Side-chain choices for a minibinder against an Empedobacter DUF4136 protein

The binder covered a patch of the Empedobacter DUF4136 domain-containing protein made of an exposed strand edge and the loops around it, where aromatic, aliphatic and proline side chains lay among polar and basic ones. All structures were computed, and whether a mutation helped, hurt or made no difference was also calculated rather than measured.

Target sequence: MRKIFLFGCILCFFNSCYSPKYALTDVLLNPDKKLVHLDKTFLLVKNNFPFNAVKFNEKVDNDFKSLFGSQLYLQQNFIDFDVNDFKYQLTEDELILIKEQTNKDYLLLLKTLLKPAYKNGKKDNSMNNNQVKREYHIILEAYDLQNLEKIYAKESGSILEFKHEGVSASTTSDVQLEKTFQLLFNDFKNFINK

Starting binder, 85 residues: EKKVKFEFNGREVEVTENVVNIFRGGGKISVFLEEGEPAENVAYALLIEVYEADGKTPEEAEDVDEEELEELAELIEEAIEEVKQ

The predicted pose of the binder on its target:
């Protein structure tokens, strides 16, 4: 049997990789909202970051600082809202408190959540051939603190699924998380430039 | 809002109706909790992130310790039932 033929078969198996799927979802349905950033101040608040978040948190801070420069302020020790509910919506009273305590023009709230995952090849509670291995969700909300209203809300999601047992993912969890954020941040940049 | 807290391997875990949180250093991982979701799937997602944060490769992290997985899943399941009471 020729060594070239056997080697060719092995290469075909090694090229079978799967990558996460990425998507943006519009959470706020009113497209006429605008952000006026000239001579305005922005407060960035982040919650629910994963354990490998040091590098991710630095990327998030740097990306927003690159966009807003000296107009950006990072969270101080003042916000007390329920970070345990990914769907939690800030009330008007909470927005008033934030405005009074910080005297900023805009609030940028970034929330990260991890979904449950199936153990590789050991548990399948459905007859479907797709099982979730890793799923992240990131929501960015922007609030106008002068008008006390939400002016931007989008969710960026990424899902890595098993296609076949034993097939390895080509993307690490930290890369998946950074790409999930990058997609959201690029959309936000388009929003502020309109 | 009802919360149930417990300690697992030196880390605080907090369970609510909608999320399970595990705390590490200055950070937190939240896993979304939906009705009918097996606690083992929640525990598995948390352990992968904990292992990777502790320096394991993705392949090493996916090979979770079965004893840790079973223990964490049992604690989460008990906490979910307590939250519902």
């Amino acid at each position: 049997m020729r060594k070239i033929f056997l080697f060719g078969c092995i290469l075909c198996f090694f090229n079978s990789c799967y990558s996460p799927k990425y998507a943006l979802t519009d959470v706020l349905l009113n497209p006429d909202k605008k952000l006026v950033h000239l001579d305005k101040t922005f407060l960035l608040v982040k919650n629910n970051f994963p354990f490998n978040a040091v590098k991710f948190n630095e990327k998030v801070d740097n990306d927003f600082k690159s966009l807003f420069g000296s107009q950006l302020y990072l969270q101080q020790n003042f916000i007390d809202f329920d970070v345990n509910d990914f769907k939690y919506q800030l009330t008007e009273d909470e927005l008033i408190l934030i405005k009074e305590q910080t005297n900023k023009d805009y609030l940028l709230l970034l929330k990260t959540l991890l979904k449950p995952a199936y153990k590789n090849g050991k548990k399948d509670n459905s007859m479907n051939n797709n099982q979730v291995k890793r799923e992240y969700h990131i929501i960015l909300e922007a609030y106008d603190l002068q008008n006390l209203e939400k002016i931007y809300a989008k969710e960026s999601g990424s899902i890595l699924e098993f296609k076949h047992e034993g097939v390895s993912a080509s993307t690490t969890s930290d890369v998946q998380l950074e790409k999930t954020f990058q997609l959201l941040f690029n959309d936000f940049k388009n929003f502020i430039n309109k | 809002e009802k919360k149930v807290k417990f300690e697992f391997n030196g880390r605080e875990v907090e369970v609510t109706e909608n999320v399970v949180n595990i705390f590490r250093g200055g950070g937190k991982i939240s896993v979304f909790l939906e009705e009918g979701e097996p606690a083992e799937n929640v525990a598995y997602a948390l352990l992968i992130e904990v292992y990777e944060a502790d320096g394991k490769t993705p392949e090493e992290a996916e090979d979770v310790d079965e004893e840790e997985l079973e223990e964490l899943a049992e604690l989460i399941e008990e906490a979910i039932e307590e939250v519902k009471q």

In the starting model, binder strand 4 paired with the backbone of target L114, helix 1 lay across target F51 and the loop from P116 to K119, and helices 2 and 3 added further contacts. Each trial was made from the current lead, meaning the best design up to that point, and compared with it.

Trial 1 combined V31H, E37W and E66W, and was predicted to be unfavorable. Binder V31 in strand 4 and E37 in a loop had both rested against target P116, while E66 in helix 3 had formed a salt bridge with target K119. The variant could not be placed reliably. Crowding and the lost charge pair were both plausible causes.

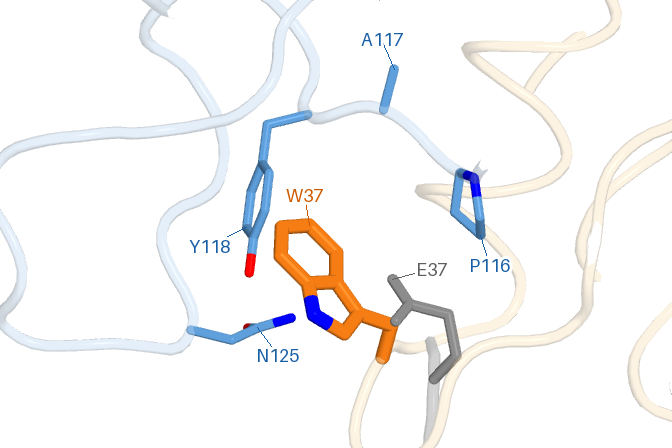
E37W laid onto the earlier pose near target P116 and Y118, with the old side chain gray, the new one orange and target residues blue. Dashes in these pictures mark polar contacts in a single prediction; the description keeps to bonds found in a majority of the models.

Given A45E in trial 2, the model expected weaker binding. This helix 1 alanine had sat against target P116, and the mutant had no dependable pose. The space probably suited a methyl group better than a longer side chain whose charge needed water.

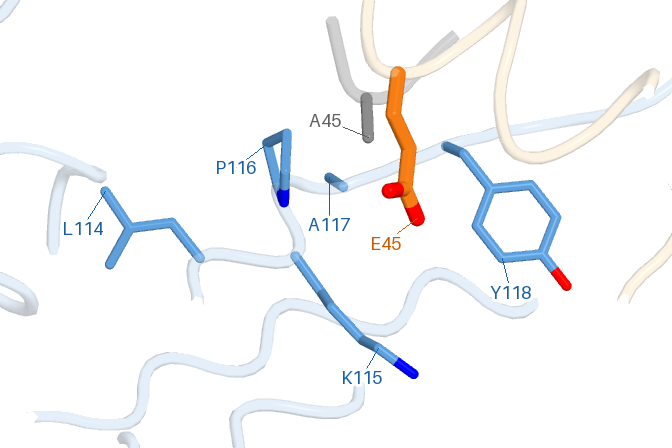
A45E beside target L114, P116 and A117.

For G27M, S30E and V42E in trial 3, the computed call was weaker binding. In strand 4, G27 had grazed target F51 and S30 had hydrogen-bonded to target N48, while V42 in helix 1 had touched target P116. No trustworthy complex emerged, though either glutamate may have been too long or too charged for its site.

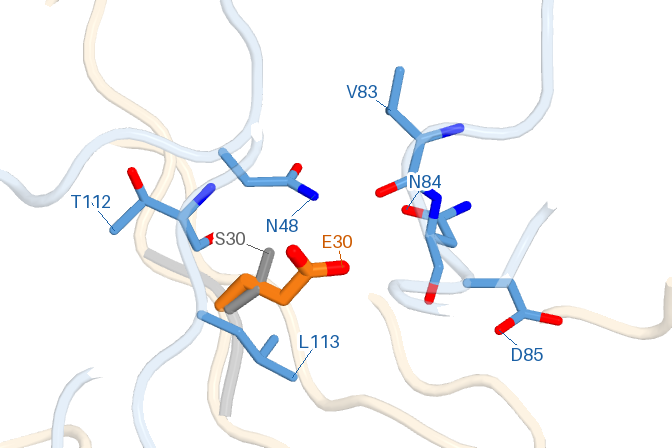
S30E overlaid on the earlier pose near target N48, T112 and L113.

The trial 4 mutant, carrying R24M, I29V and Y44K, had diminished predicted binding. R24 in strand 3 had contacted target F51, I29 in strand 4 had met target P50, F51 and L114, and Y44 in helix 1 had covered target A117 to K119. Losing nonpolar and aromatic surface could have mattered, but the new pose was too uncertain to tell.

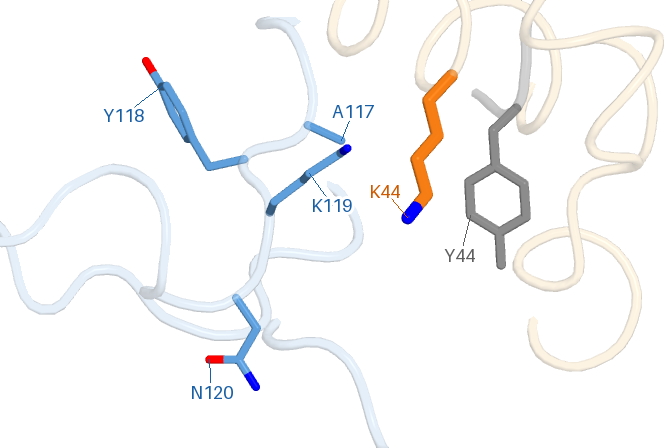
Y44K alongside target A117, Y118 and K119.

N41L, in trial 5, was modelled as unfavorable. Binder N41 in helix 1 had lain against target A117 and Y118, with a backbone hydrogen bond to A117. Leucine has the same backbone groups, yet the variant found no convincing placement, so the polar side chain may have supported the local geometry.

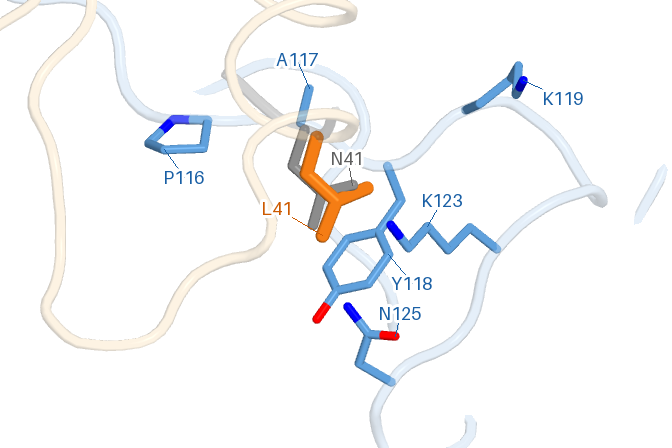
N41L superimposed on the earlier pose beside target A117 and Y118.

With R24I, F32Y and N41I in trial 6, binding was expected to fall. Binder R24 had touched target F51, N41 had met A117 and Y118, and F32 in strand 4 had leaned on L113 and K115. The new contacts were unresolved. A second hydrophobic replacement for N41 fitted the previous result, although the other mutations could have contributed.

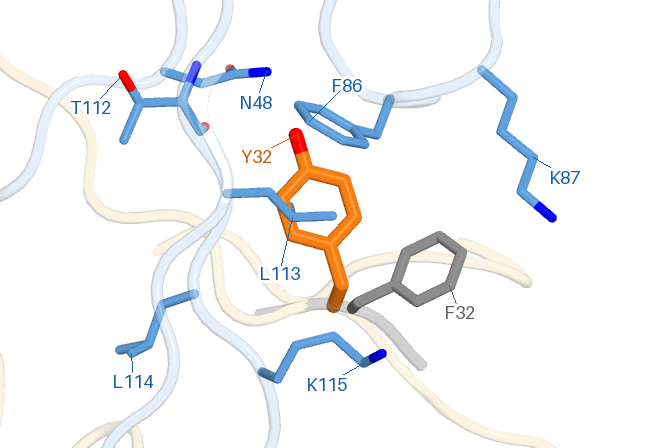
F32Y laid onto the earlier pose near target F86, L113 and K115.

Trial 7 introduced R11Y, R24S and I29F, and the prediction was weaker binding than the current lead's. All three positions had bordered target F51, with R11 in strand 2 only just reaching it. Additional rings might have overfilled that area, but there was no reliable pose to check this against.

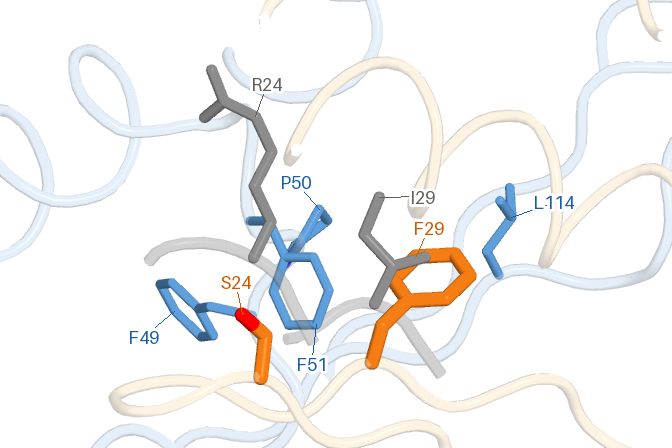
I29F and R24S around target P50, F51 and L114.

The trial 8 mutant, with E1M, I29L and E62I, had enhanced predicted binding and became the current lead. Binder M1 brushed target D85, where glutamate had made no lasting contact. Binder L29 kept target F51 and L114 but let go of P50. In helix 2, position 62 traded a salt bridge with target K133 for packing against V132, F162 and H164.

Elsewhere, binder Y44 reached target V132, A45 reached A117, and E52 gained a salt bridge with R134, while binder V31 lost target K115. Covering the nonpolar patch with I62 was an attractive explanation, but no variant isolated it. All three mutations were carried forward.

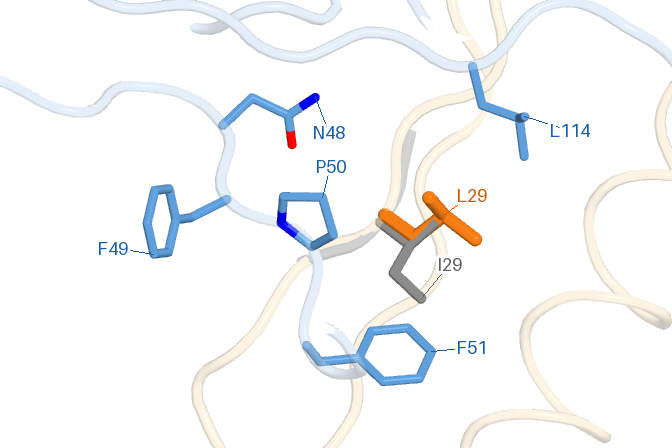
I29L next to target P50, F51 and L114.

E66I, in trial 9, came out as unfavorable in the calculation. It removed the salt bridge to target K119 and left the binder without a well-defined placement. Isoleucine presumably offered the lysine nothing to replace a complementary charge.

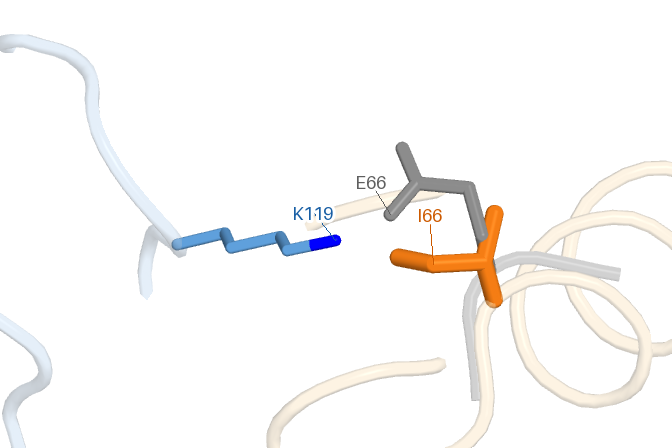
E66I opposite target K119.

Given G27D in trial 10, the model expected about the same binding, and the mutation was not kept. The glycine had skimmed target F51, whereas the aspartate rested on P50. This position seemed peripheral enough to accept a charge without gaining much from it.

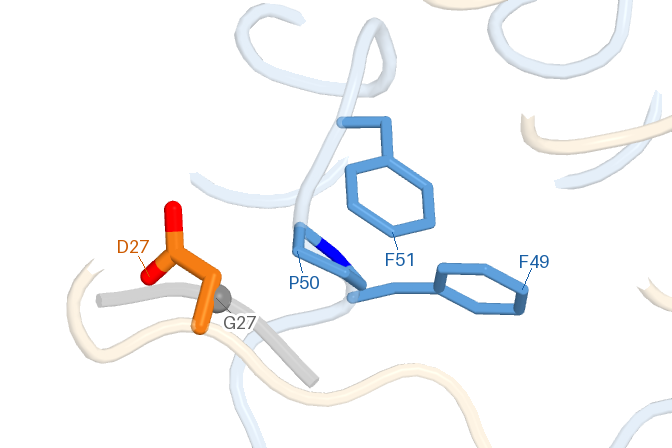
G27D near target F49, P50 and F51.

For A45L, P58I and I62Y in trial 11, the computed call was reduced binding. Binder A45 had fitted against target L114, P116 and A117. In helix 2, P58 had met target F162 and S170, and I62 had covered V132, F162 and H164. Every replacement was larger, which suggested crowding, although no credible complex was available to locate it.

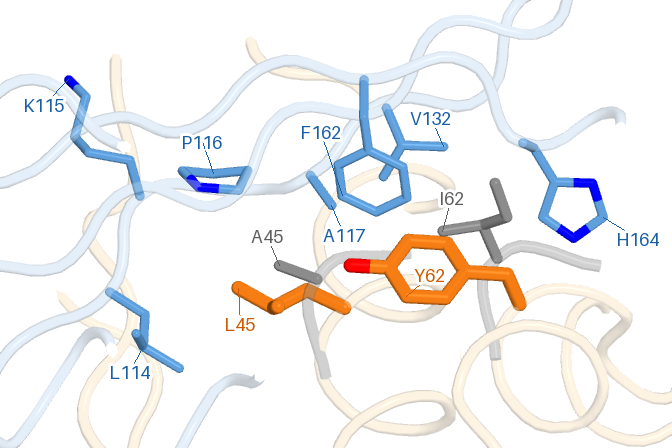
A45L and I62Y with target L114, P116, V132 and F162.

Mutant M1S, in trial 12, showed improved predicted binding and became the current lead. The binder's first residue gave up its faint touch on target D85 and made no steady contact, while binder P58 gained target T172. These small shifts did not clearly explain the gain.

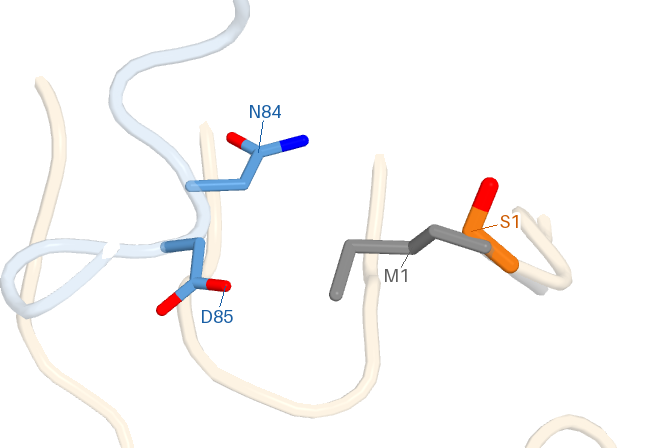
M1S with target N84 and D85.

P58E, in trial 13, was predicted to be strongly unfavorable. The proline had packed against target S170 and T172. The glutamate instead formed a salt bridge with target R134 and a hydrogen bond to the S173 backbone. However, binder E52 lost those same two interactions, and binder E49 lost its hydrogen bond to S173. The new acid apparently competed for partners that helix 1 already served.

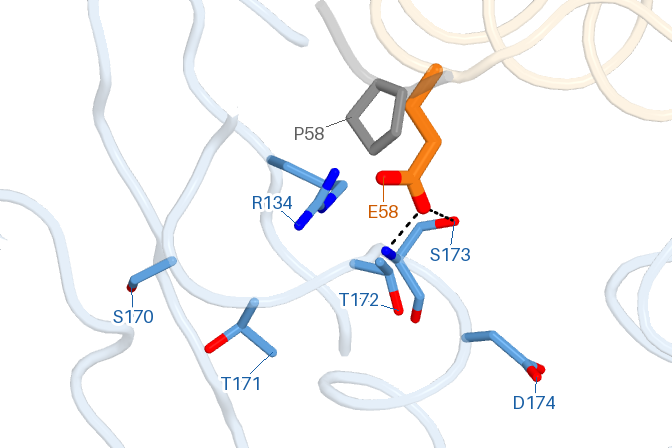
P58E among target R134, S170, T172 and S173.

With V19S, F32I and E59R in trial 14, much weaker binding was expected. V19 in strand 3 had touched target N84, binder F32 had contacted F86, L113 and K115, and E59 in helix 2 had hydrogen-bonded to both the side chain and backbone of target S170. Arginine's side chain could hardly have replaced glutamate as a hydrogen-bond acceptor, but with three changes and an uncertain pose, the cause stayed open.

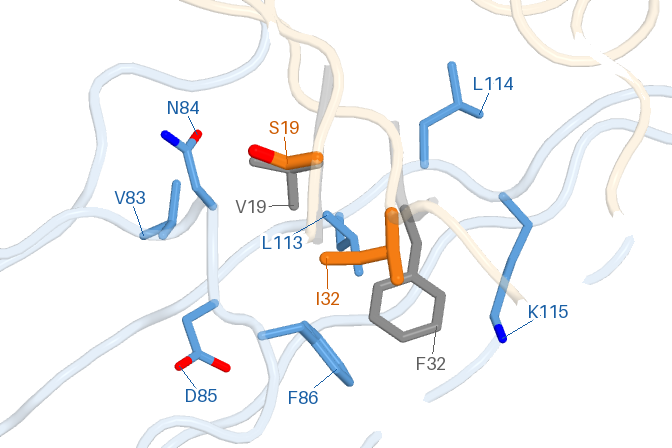
F32I and V19S overlaid on the earlier pose near target N84, F86 and K115.

Trial 15 made F32L, and the prediction was far better binding, so this became the current lead. Leucine kept the backbone hydrogen bond with target L114 and the packing on K115, but no longer reached F86 or L113. Binder E34 also lost its salt bridge to target K115. Those losses did not explain the improvement. Perhaps the smaller side chain let the paired strands settle with less strain.

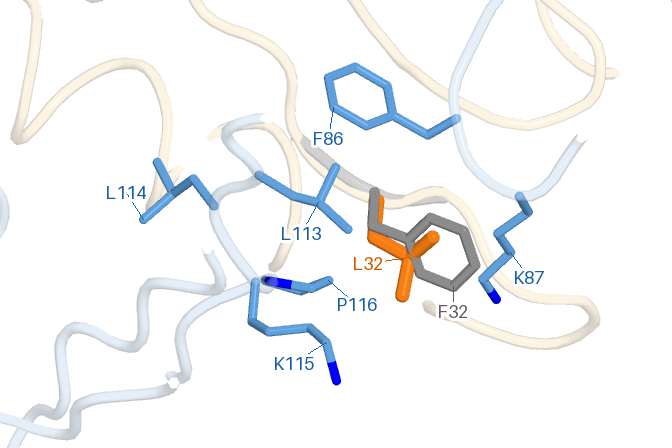
F32L beside target F86, L113, L114 and K115.

Mutant A45R, in trial 16, had sharply diminished predicted binding. Arginine retained alanine's contacts with target L114 and P116, added A117, and hydrogen-bonded to the backbones of K115 and K133. Meanwhile, binder E49 and E52 each lost a hydrogen bond to target S173, and binder E59 lost one to the S170 backbone. Accommodating the long side chain probably disturbed the wider interface, consistent with the earlier glutamate and leucine variants at this position.

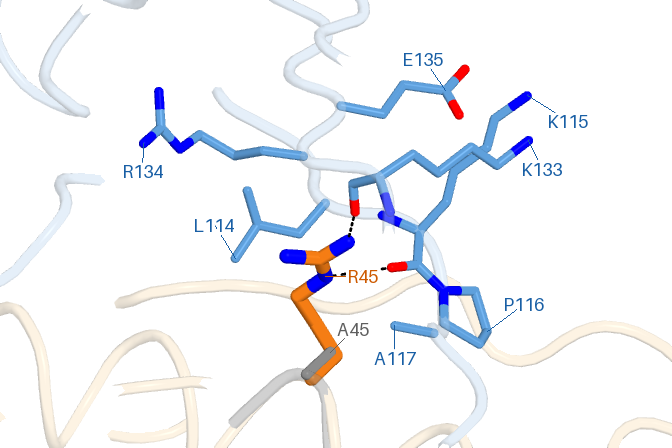
A45R among target L114, K115, P116 and K133.

R24S, in trial 17, had essentially no predicted effect and was not carried forward. Serine touched target F51 as arginine had, so the long, charged side chain appeared dispensable. That pointed toward R11Y or I29F as the trouble in trial 7, although the background had since changed.

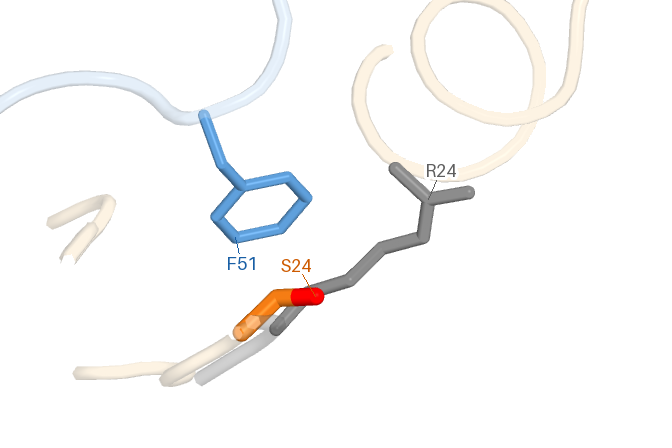
R24S next to target F51.

Given E66G in trial 18, the model expected greatly reduced binding. Glutamate had both packed against target K119 and paired with its charge, whereas glycine made no stable contact. Binder E34 regained its salt bridge with target K115, evidently without compensating. Together with E66I, this suggested that the acid mattered, and glycine may also have loosened helix 3.

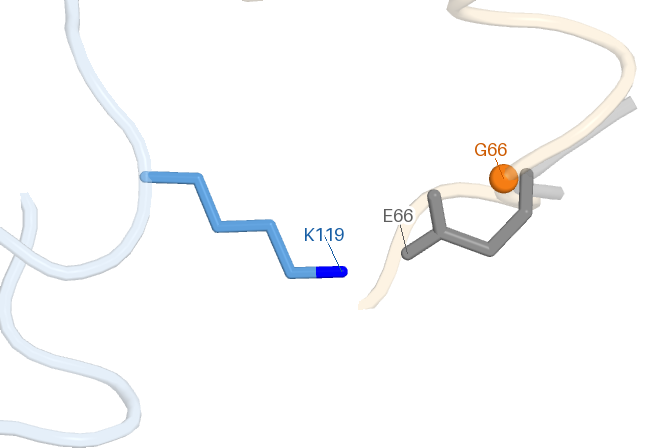
E66G opposite target K119.

The best design overall came from trial 15. It differed from the start by E1S, I29L, F32L and E62I, had a confidently modelled interface, and was predicted to bind far better.

Final binder: SKKVKFEFNGREVEVTENVVNIFRGGGKLSVLLEEGEPAENVAYALLIEVYEADGKTPEEAIDVDEEELEELAELIEEAIEEVKQ

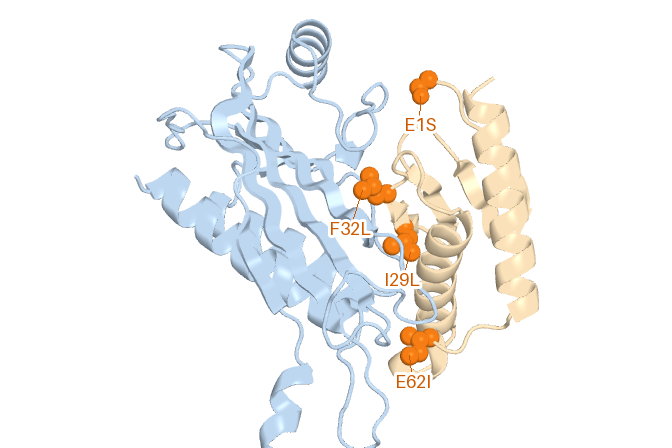
The whole final complex, with the target pale blue, the binder pale orange and side chains that differ from the start as orange spheres.

The predictions favored a binder that paired strand 4 with target L114 through the backbones of positions 30 and 32, surrounded by moderately sized hydrophobic groups. Leucine at binder position 32 had the clearest support. Binder L29 against target F51 and L114, and I62 against V132 and F162, were supported only as part of a combination. Along the target's P116 to K119 loop, the preferred binder residues were a small alanine at 45, asparagine at 41 and an acid at 66, with less direct evidence for keeping V31, V42 and Y44.

The predictions also favored preserving the polar network from binder E49, E52 and E59 to target R134, S173 and S170, with proline at binder position 58. They argued against bulk at binder position 45, hydrophobic replacements at 41, a competing acid at 58 and removal of the charge at 66. Extra local contacts were a poor trade when they displaced interactions elsewhere on this surface.